The binder covers a mostly helical surface of the DUF7660 domain-containing protein from Rhodospirillales. Small alanines, glycines and serines there leave shallow ground between larger aliphatic and aromatic side chains, with acidic residues at one edge and a histidine-rich stretch near the C-terminus. Every structure and every change in binding described here was computed by a model of the interface, and none was measured.

Target sequence: MNEEDRLALSSKFQKQQEAVSNHEELSDFLADLLEAYDEGFFEEQSVTDYLGGMVALLAAMNSWARNVGYGPGAPEQPDWRWMARLLRAAFHHS
Starting binder sequence: GLFELLRRILGPSSARYERSYFEYFGPEGDPAAEAFLEKKLSELRASLSPSESPESRRRRVLAIYVEAARLHDRGDDAALRRLAQ

Backbone model:
């Protein structure tokens, strides 16, 4: 995958994650992420690497959310969009 | 520095920690978190067995990173600096 295609796909995922509002849309989004993973868009990782990334994101959730522009911090009541944000971020964070 | 140390411990796997550092600790980084991470990762590196698996190394680095992230997220710069000593 060339650099132009990688940037386009990243932009597509960013827009899609922000639009997720129900369990069916989250399932579709995660399936798209999994397909991209299978095609080499994300770095190879084990289940424990992925979950480790999720642990770190949640530990830093206030700072992470502010620094990436998702809001003032971790939400009091996360929604489907927040789940999409976390699930995508864990593919490339640790 | 911090990123060189990560690279020496993890090899290519360090890239994801280098990317996440600024997202967790701010676009300019955080000196207190950096000091803590450098100290703890230096200790980890000094304790590494040559036979330790890449997965084990990643798990140990992750634990250190999570501790730094938690302290930073709570605003506890004093704890970060104290533990870096």
């Amino acid at each position: 995958m060339n650099e132009e295609d990688r940037l386009a796909l990243s932009s597509k995922f960013q827009k899609q994650q922000e639009a997720v509002s129900n369990h069916e849309e989250l399932s579709d989004f995660l399936a798209d992420l999994l397909e991209a993973y299978d095609e080499g868009f994300f770095e190879e990782q084990s289940v424990t690497d992925y979950l480790g990334g999720m642990v770190a994101l949640l530990a830093a959730m206030n700072s992470w959310a502010r620094n990436v522009g998702y809001g003032p911090g971790a939400p009091e009541q996360p929604d489907w969009r927040w789940m999409a944000r976390l699930l995508r971020a864990a593919f490339h964070h640790s | 520095g911090l990123f060189e140390l990560l690279r020496r411990i993890l090899g290519p796997s360090s890239a994801r920690y280098e990317r996440s550092y600024f997202e967790y600790f701010g676009p300019e980084g955080d000196p207190a978190a950096e000091a803590f991470l450098e100290k703890k990762l230096s200790e980890l590196r000094a304790s590494l067995s040559p036979s330790e698996s890449p997965e084990s190394r990643r798990r140990r680095v992750l634990a250190i990173y999570v501790e730094a992230a938690r302290l930073h997220d709570r605003g506890d710069d004093a704890a970060l600096r104290r533990l870096a000593q």

In the starting complex, helices 2 and 4 of the binder made the contacts. On helix 2, Arg19 formed a salt bridge with the target's Glu43, and Tyr24 lay among the target's Ala56, Leu57, Ala60, Trp64 and His93. On helix 4, Arg58 paired with the target's Asp49, Val66 sat against Val55 and Ala56, and Asp73 hydrogen-bonded to Asn62 and Ser63. Each round below altered the incumbent, the best design so far.

Round 1 tested Leu6 to Phe with Leu62 to Asn. With these changes, the predicted association of the binder with the target seemed to improve greatly, and both were carried forward. Residue 6, on helix 1, had no steady target contact before or after. On helix 4, Leu62 had rested against the target's Gly52; Asn62 stayed there and added a side-chain hydrogen bond to the Gly52 backbone. A polar side chain probably suits that exposed backbone better, though the two changes were not separated.

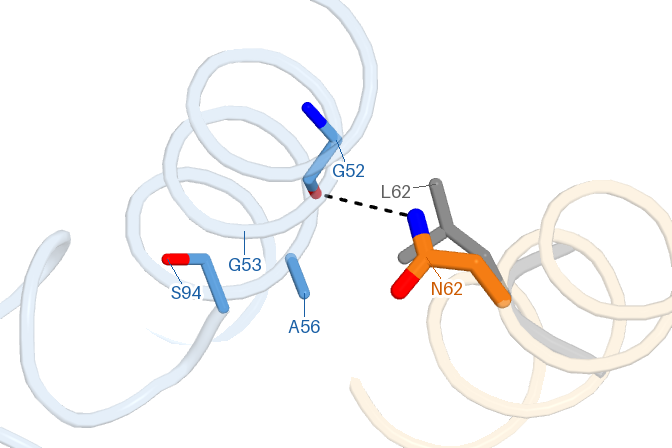
Leu62 to Asn beside the target's Gly52 and Gly53, with the old side chain in gray, the new one in orange and the target's residues in blue. In every panel, a dashed line is a polar contact in that particular model; only those that persist from model to model count as bonds in the text.

Round 2 tested Ala69 to Leu with Arg70 to Lys, both on helix 4. These were flagged as a possible affinity loss in the model, and the incumbent stayed. Ala69 had touched the target's Ala60; Leu69 reached Ala56 as well. Lys70 lay more firmly against Ala59 than Arg70 had. The contacts grew, so they do not explain the result.

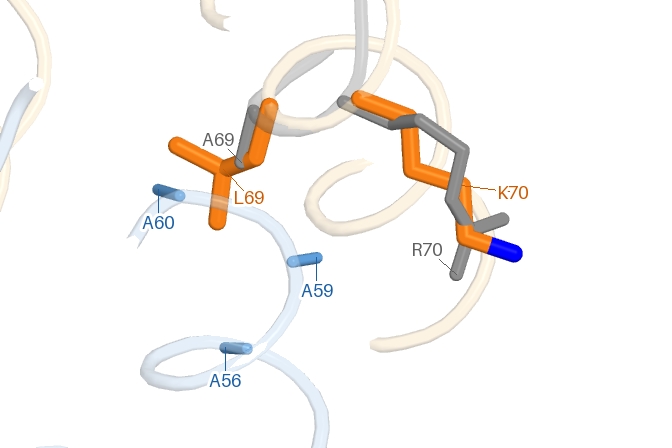
Ala69 to Leu and Arg70 to Lys near the target's Ala56, Ala59 and Ala60.

Round 3 tested Tyr65 to Met on helix 4. The modelled interaction made by this variant gained strength over the incumbent, and Met65 was carried forward. The residue itself had little contact either way: Tyr65 grazed the target's Ala56, and Met65 grazed Ser94. Elsewhere, the binder's Arg16 gained hydrogen bonds to Gln45 and to the backbone of Ala90 and Phe91, while Arg19 lost its salt bridge with Glu43. The smaller side chain may have let the neighboring contacts rearrange.

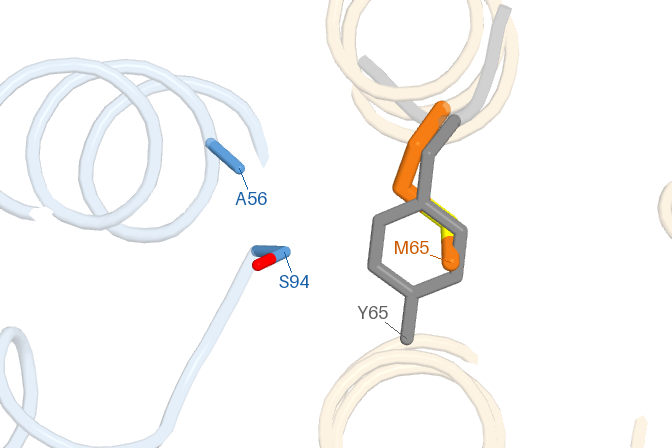
Tyr65 to Met between the target's Ala56 and Ser94.

Round 4 tested Asn62 to Tyr with Asp73 to Trp. Scored against the incumbent, the pair's predicted binding was judged far worse, and neither was kept. Asn62 had held the Gly52 backbone, and Asp73 had hydrogen-bonded to the target's Asn62 and Ser63 through side chains and backbone. The model gave no clear placement for either new residue, so no new contacts can be read. Tryptophan lacks aspartate's charge and is far larger, which may have cost that polar network.

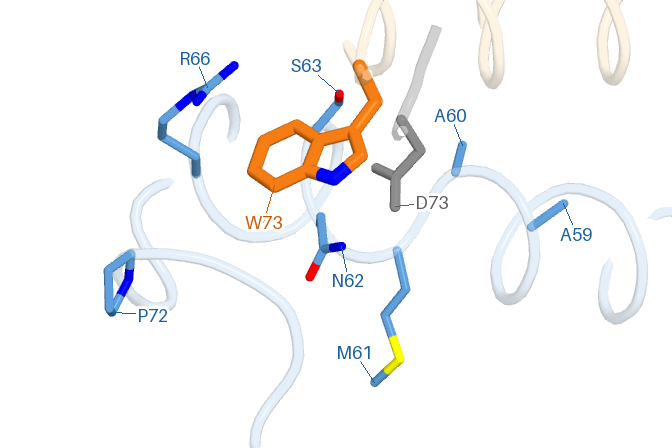
Asp73 to Trp near the target's Ala60, Asn62 and Ser63.

Round 5 tested His72 to Tyr on helix 4. For the binder carrying it, the predicted association was disfavored relative to the incumbent, and His72 was retained. His72 had only brushed the target's Ser63, whereas Tyr72 lay squarely against it. Arg16 lost its contact with Ser94, but nothing in the contacts clearly accounts for the loss.

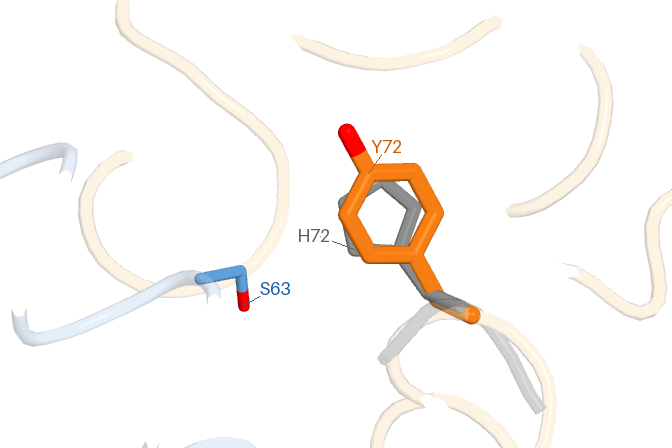
His72 to Tyr beside the target's Ser63.

Round 6 tested Ser13 to Tyr, Asp30 to Ser, Val61 to Ala and, again, His72 to Tyr. With this set, the predicted association seemed to improve, and all four were carried forward. Ser13, at the start of helix 2, had merely grazed the target's Glu43. Tyr13 lay against Gln45 and Asp49, with hydrogen bonds to Asp49 and to the Glu44 backbone. Its ring and hydroxyl plausibly offer more than serine could. Residues 30 and 61 had no steady target contact, and Tyr72 again covered Ser63. The set was not dissected, but Tyr72 was evidently tolerable in this company.

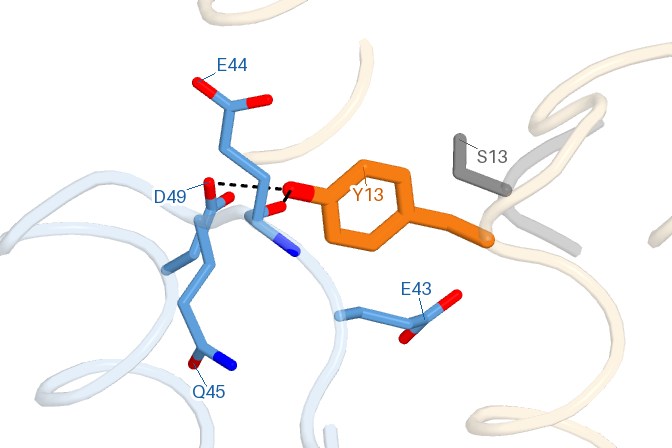
Ser13 to Tyr near the target's Glu44, Gln45 and Asp49.

Round 7 tested Tyr13 to Asp, Ser20 to Arg, Glu23 to Phe and Glu28 to Ser. The set was flagged as a possible affinity loss, a large one by the model's reckoning, and was dropped. Asp13 lost every contact Tyr13 had made; a negative charge is probably unwelcome beside the target's Glu44 and Asp49. Arg20 exchanged a hydrogen bond to the Ser94 backbone for one to the Asp49 backbone. Phe23 gave up side-chain hydrogen bonds to Trp64 and His93 and lay against Leu57 and His93. Residue 28, in a loop, touched nothing. Blame cannot be divided among the four.

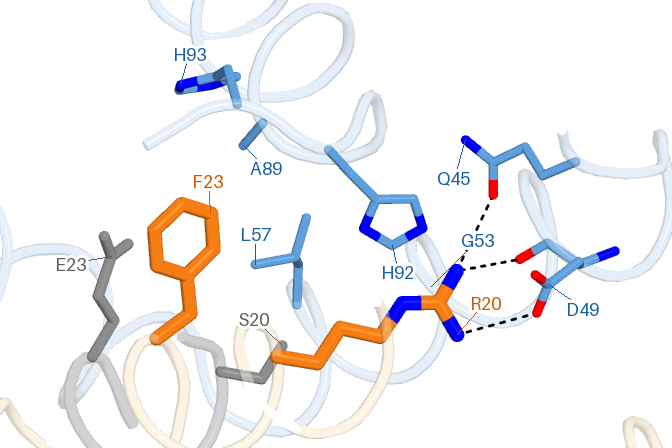
Glu23 to Phe and Ser20 to Arg near the target's Asp49, Leu57, His92 and His93.

Round 8 tested Asn62 to Leu alone. The predicted interaction made by this variant lost much strength against the incumbent, so Asn62 stayed. Leu62 still touched the target's Gly52 and also reached Ser94, but the hydrogen bond to the Gly52 backbone was gone, as was one from the binder's Glu55 to Ser46. Leucine cannot hydrogen-bond through its side chain, which is the likeliest reason.

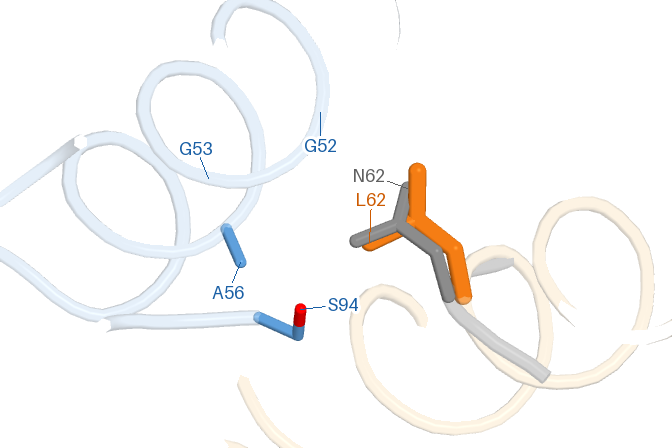
Asn62 to Leu near the target's Gly52 and Ser94.

Round 9 tested Val66 to Gln on helix 4. Scored against the incumbent, its predicted binding was judged worse, and Val66 stayed. Gln66 kept the contacts with the target's Val55 and Ala56 and even added a hydrogen bond to the Gly52 backbone. A polar side chain may simply be a poor match for those nonpolar neighbors.

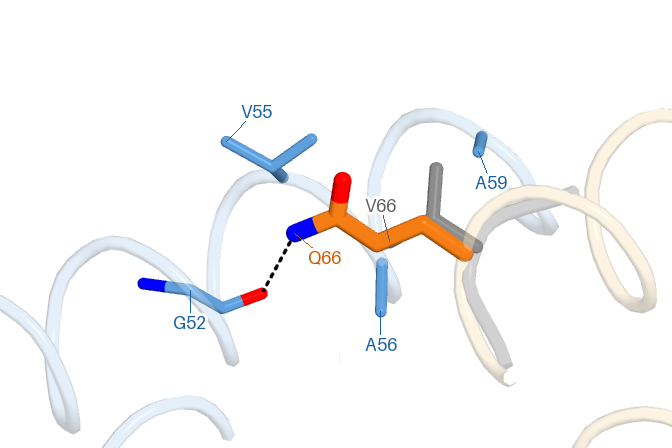
Val66 to Gln near the target's Gly52, Val55 and Ala56.

Round 10 tested Arg19 to Tyr on helix 2. For the binder carrying it, the predicted association was on par with the incumbent, which was left unchanged. Arg19 had lain against the target's His92 and His93 and hydrogen-bonded to the His92 backbone. Tyr19 lost that bond but kept both histidines, where its aromatic ring may compensate.

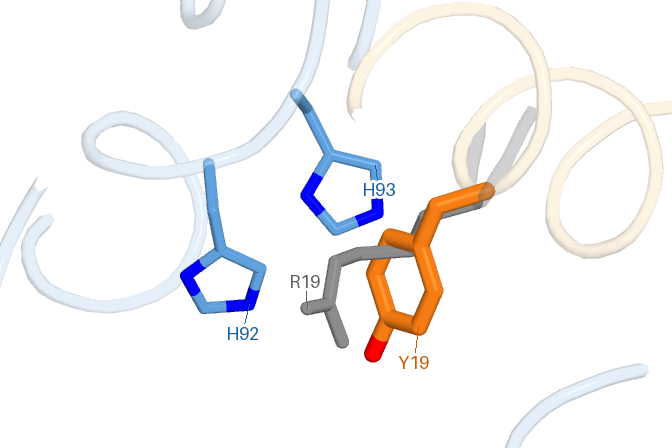
Arg19 to Tyr beside the target's His92 and His93.

Round 11 tested Tyr13 to Asp with Glu23 to Phe. With these changes, the predicted association seemed to deteriorate badly, and both were dropped. Asp13 again had no steady contact. Phe23 kept the hydrogen bond from its own backbone to the target's Asn67 and lay against Leu57 and Trp64, but lost the side-chain bonds to Trp64 and His93. Phenylalanine cannot replace glutamate's polar contacts, though the share owed to each change remains unknown.

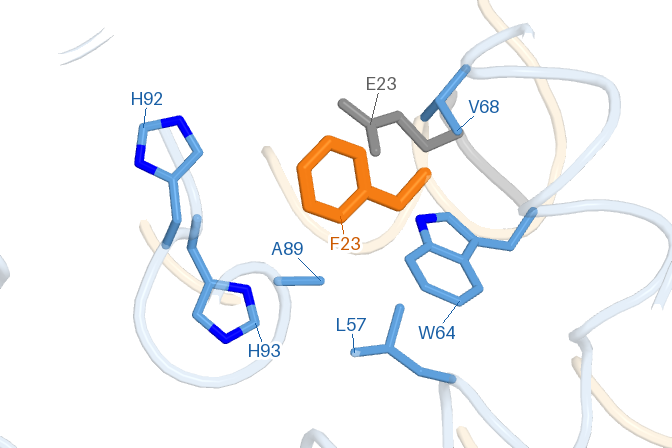
Glu23 to Phe near the target's Leu57, Trp64 and His93.

Round 12 tested Arg16 to Gln on helix 2 with Arg59 to Pro on helix 4. The pair was flagged as a possible affinity loss, predicted to be large, and was rejected. Arg16 had formed a salt bridge with the target's Glu43 and hydrogen bonds to Gln45, Ser94 and the backbone of Ala90, Phe91 and His93. Gln16 kept Ser94 and hydrogen-bonded to Glu43, but lost the rest of these, probably in part because it is uncharged. Pro59 lost a faint contact with Thr48, and its share is unresolved.

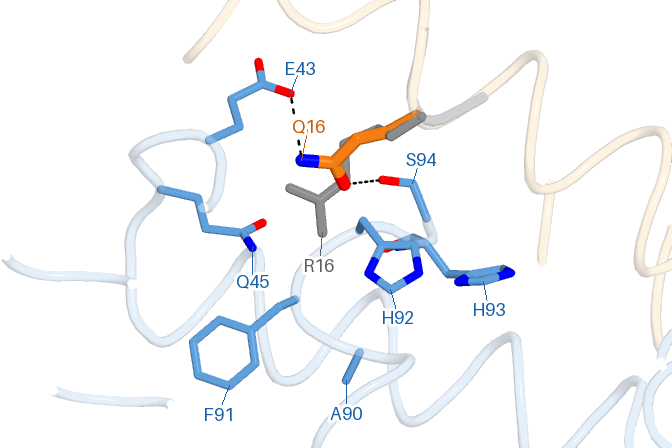
Arg16 to Gln near the target's Glu43, Gln45 and Ser94.

Round 13 tested Arg16 to Leu, Tyr24 to Phe, Phe25 to Tyr and Asp73 to Glu. The predicted interaction made by this variant lost much strength against the incumbent, and none was kept. Leu16 retained only the contact with the target's His92. Phe24 still sat among Ala56, Leu57, Ala60 and Trp64, but lost His93 and the hydrogen bond to the Ser94 backbone. Residue 25 brushed Asn67 as before, and Glu73 lost only the bond to the Ser63 backbone. The loss of polar contacts is a reasonable suspect, shared among several changes.

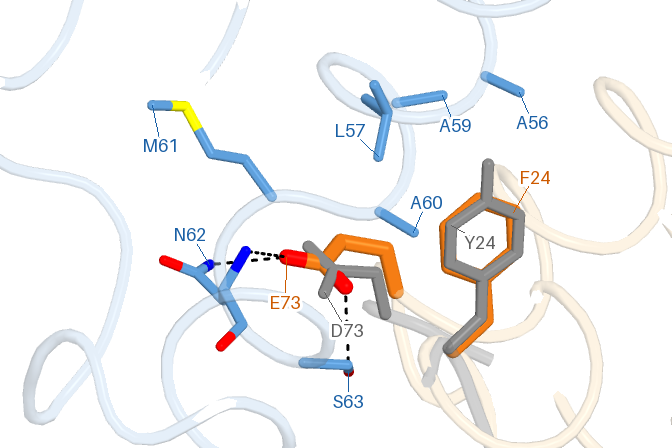
Tyr24 to Phe and Asp73 to Glu near the target's Leu57, Ala60, Asn62 and Ser63.

Round 14 tested Asn62 to Lys with Ala69 to Tyr. Scored against the incumbent, the pair's predicted binding was judged far worse, and both were dropped. Lys62 kept Asn62's contacts with the target's Gly52. Tyr69 extended Ala69's contacts with Ala59 and Ala60 to Ala56 and Ser94, adding a hydrogen bond to the Ser94 backbone. These local gains do not explain the result; Arg16, however, lost contacts with Ala90 and His92.

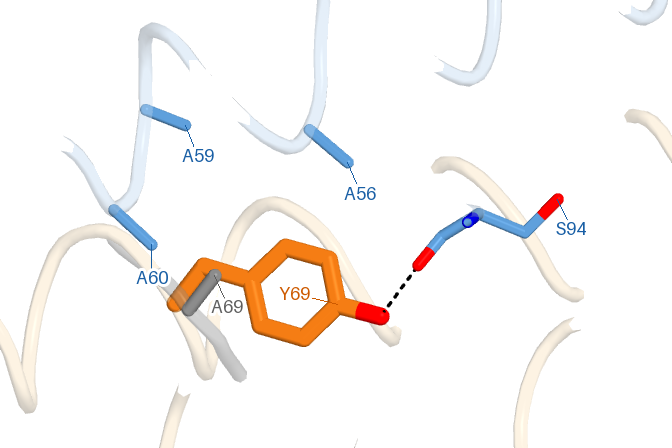
Ala69 to Tyr near the target's Ala56, Ala59, Ala60 and Ser94.

Round 15 tested Glu23 to Pro with Val66 to Leu. For the binder carrying them, the predicted association was strongly disfavored relative to the incumbent, which stood. The model settled on no clear placement for either residue, so the new contacts cannot be read. Proline fits poorly within a helix, a likely problem at position 23, but Leu66 was not tested apart from it.

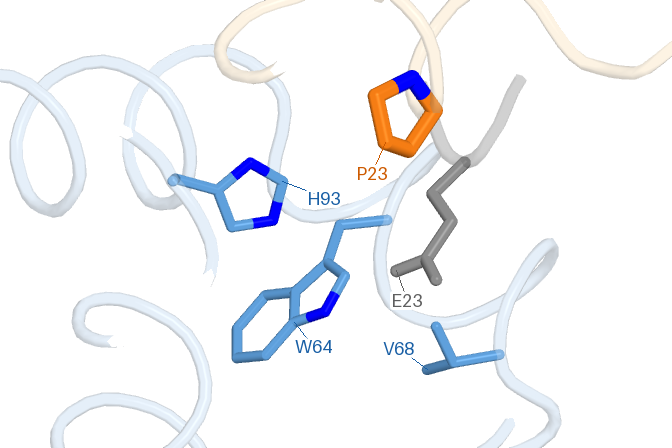
Glu23 to Pro near the target's Trp64, Val68 and His93.

Round 16 tested Tyr24 to Leu with Val66 to Phe. With these changes, the predicted association seemed to deteriorate badly, and neither was kept. Leu24 held on to the target's His93 and the hydrogen bond from its own backbone to Asn67, but lost Ala56, Leu57, Ala60, Trp64 and the Ser94 backbone. Phe66 touched Val55 and Ala59, no longer Ala56. Leucine has neither tyrosine's ring nor its hydroxyl, which may explain part of the loss.

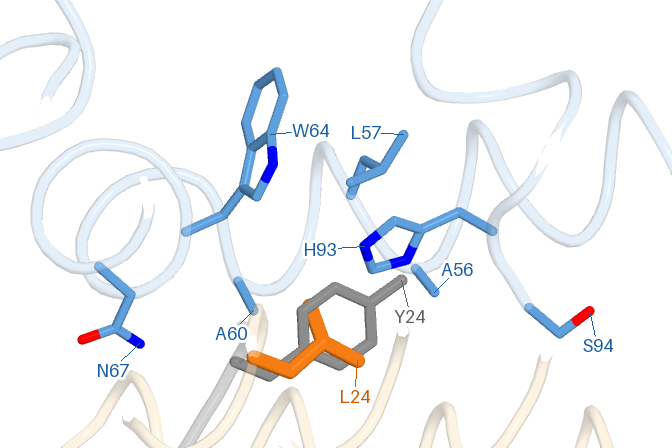
Tyr24 to Leu near the target's Leu57, Ala60, Trp64 and Ser94.

Round 17 tested Val66 to Ser alone. It was flagged as a possible affinity loss by the model, and Val66 stayed. Ser66 only skimmed the target's Val55, Ala56 and Ala59, and Tyr13 lost its hydrogen bond to Asp49. Serine is smaller and more polar than valine, so it probably fills this nonpolar spot less well.

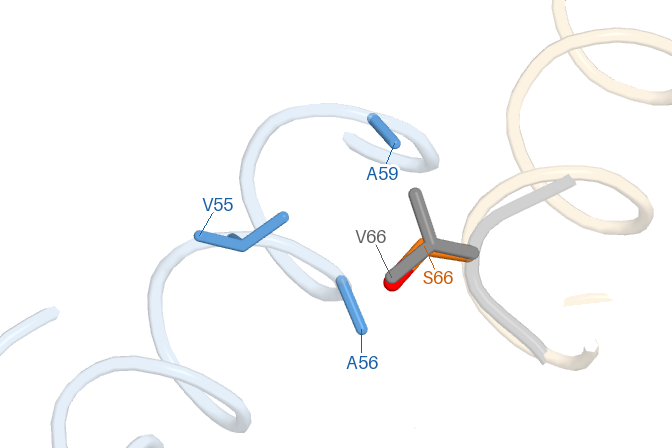
Val66 to Ser near the target's Val55, Ala56 and Ala59.

Round 18 tested Pro12 to Val, Arg16 to Gln, Glu55 to Asp and Tyr72 to Leu. The predicted interaction made by this variant lost much strength against the incumbent, and the set was rejected. Gln16 kept only the target's His92. Asp55 lost Glu55's hydrogen bonds to Ser46 and Thr48, perhaps because its side chain is shorter. Val12 lost a faint contact with Glu43, and Leu72 merely grazed Ser63. The changes cannot be ranked.

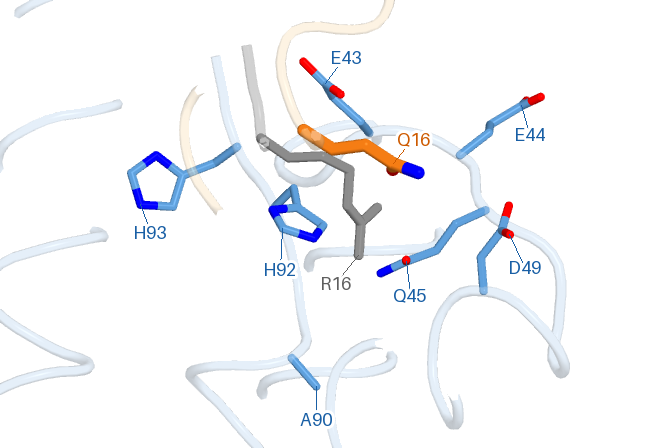
Arg16 to Gln near the target's Glu43, Gln45, His92 and His93.

The best design overall was therefore the one from round 6, carrying Phe6, Tyr13, Ser30, Ala61, Asn62, Met65 and Tyr72. It was predicted to bind far better than the starting design.

Final binder sequence: GLFELFRRILGPYSARYERSYFEYFGPEGSPAAEAFLEKKLSELRASLSPSESPESRRRRANAIMVEAARLYDRGDDAALRRLAQ

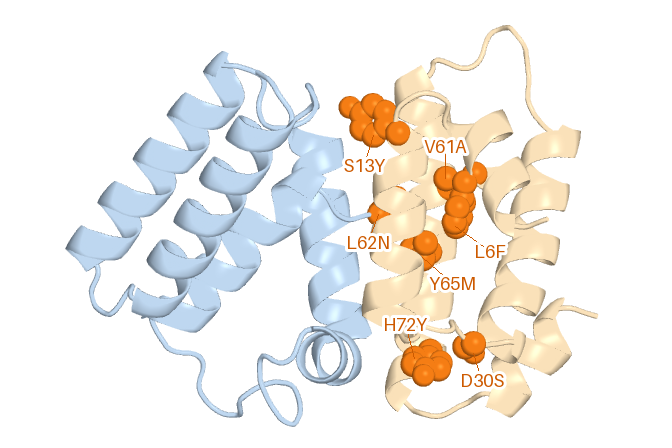
The whole final complex, with the target in pale blue, the binder in pale orange and the side chains that differ from the start as orange spheres.

For this target, the predictions favor a binder that matches polar groups at the rim and fills the nonpolar ground between them. Two positions have the clearest support. Position 62 favors asparagine facing the Gly52 backbone: leucine alone was much worse, and lysine and tyrosine failed in combinations. Position 66 favors valine against Val55 and Ala56: glutamine and serine each fared worse alone, while leucine and phenylalanine failed in company.

Other lessons are less certain. Arginine at 16 reaches Glu43 and the C-terminal stretch, and every set replacing it was much worse. Tyrosine at 24, glutamate at 23 and aspartate at 73 also look worth keeping, as does tyrosine at 13, where aspartate beside the target's acidic edge is best avoided. None of these was isolated. Alanine at 69 seems preferable to larger residues, again without a single-change test. Position 65 favored methionine over tyrosine, position 19 accepted arginine or tyrosine equally, and tyrosine at 72 depended on its surroundings. Added contacts alone were a poor guide: several changes gained them and were still predicted to bind less well.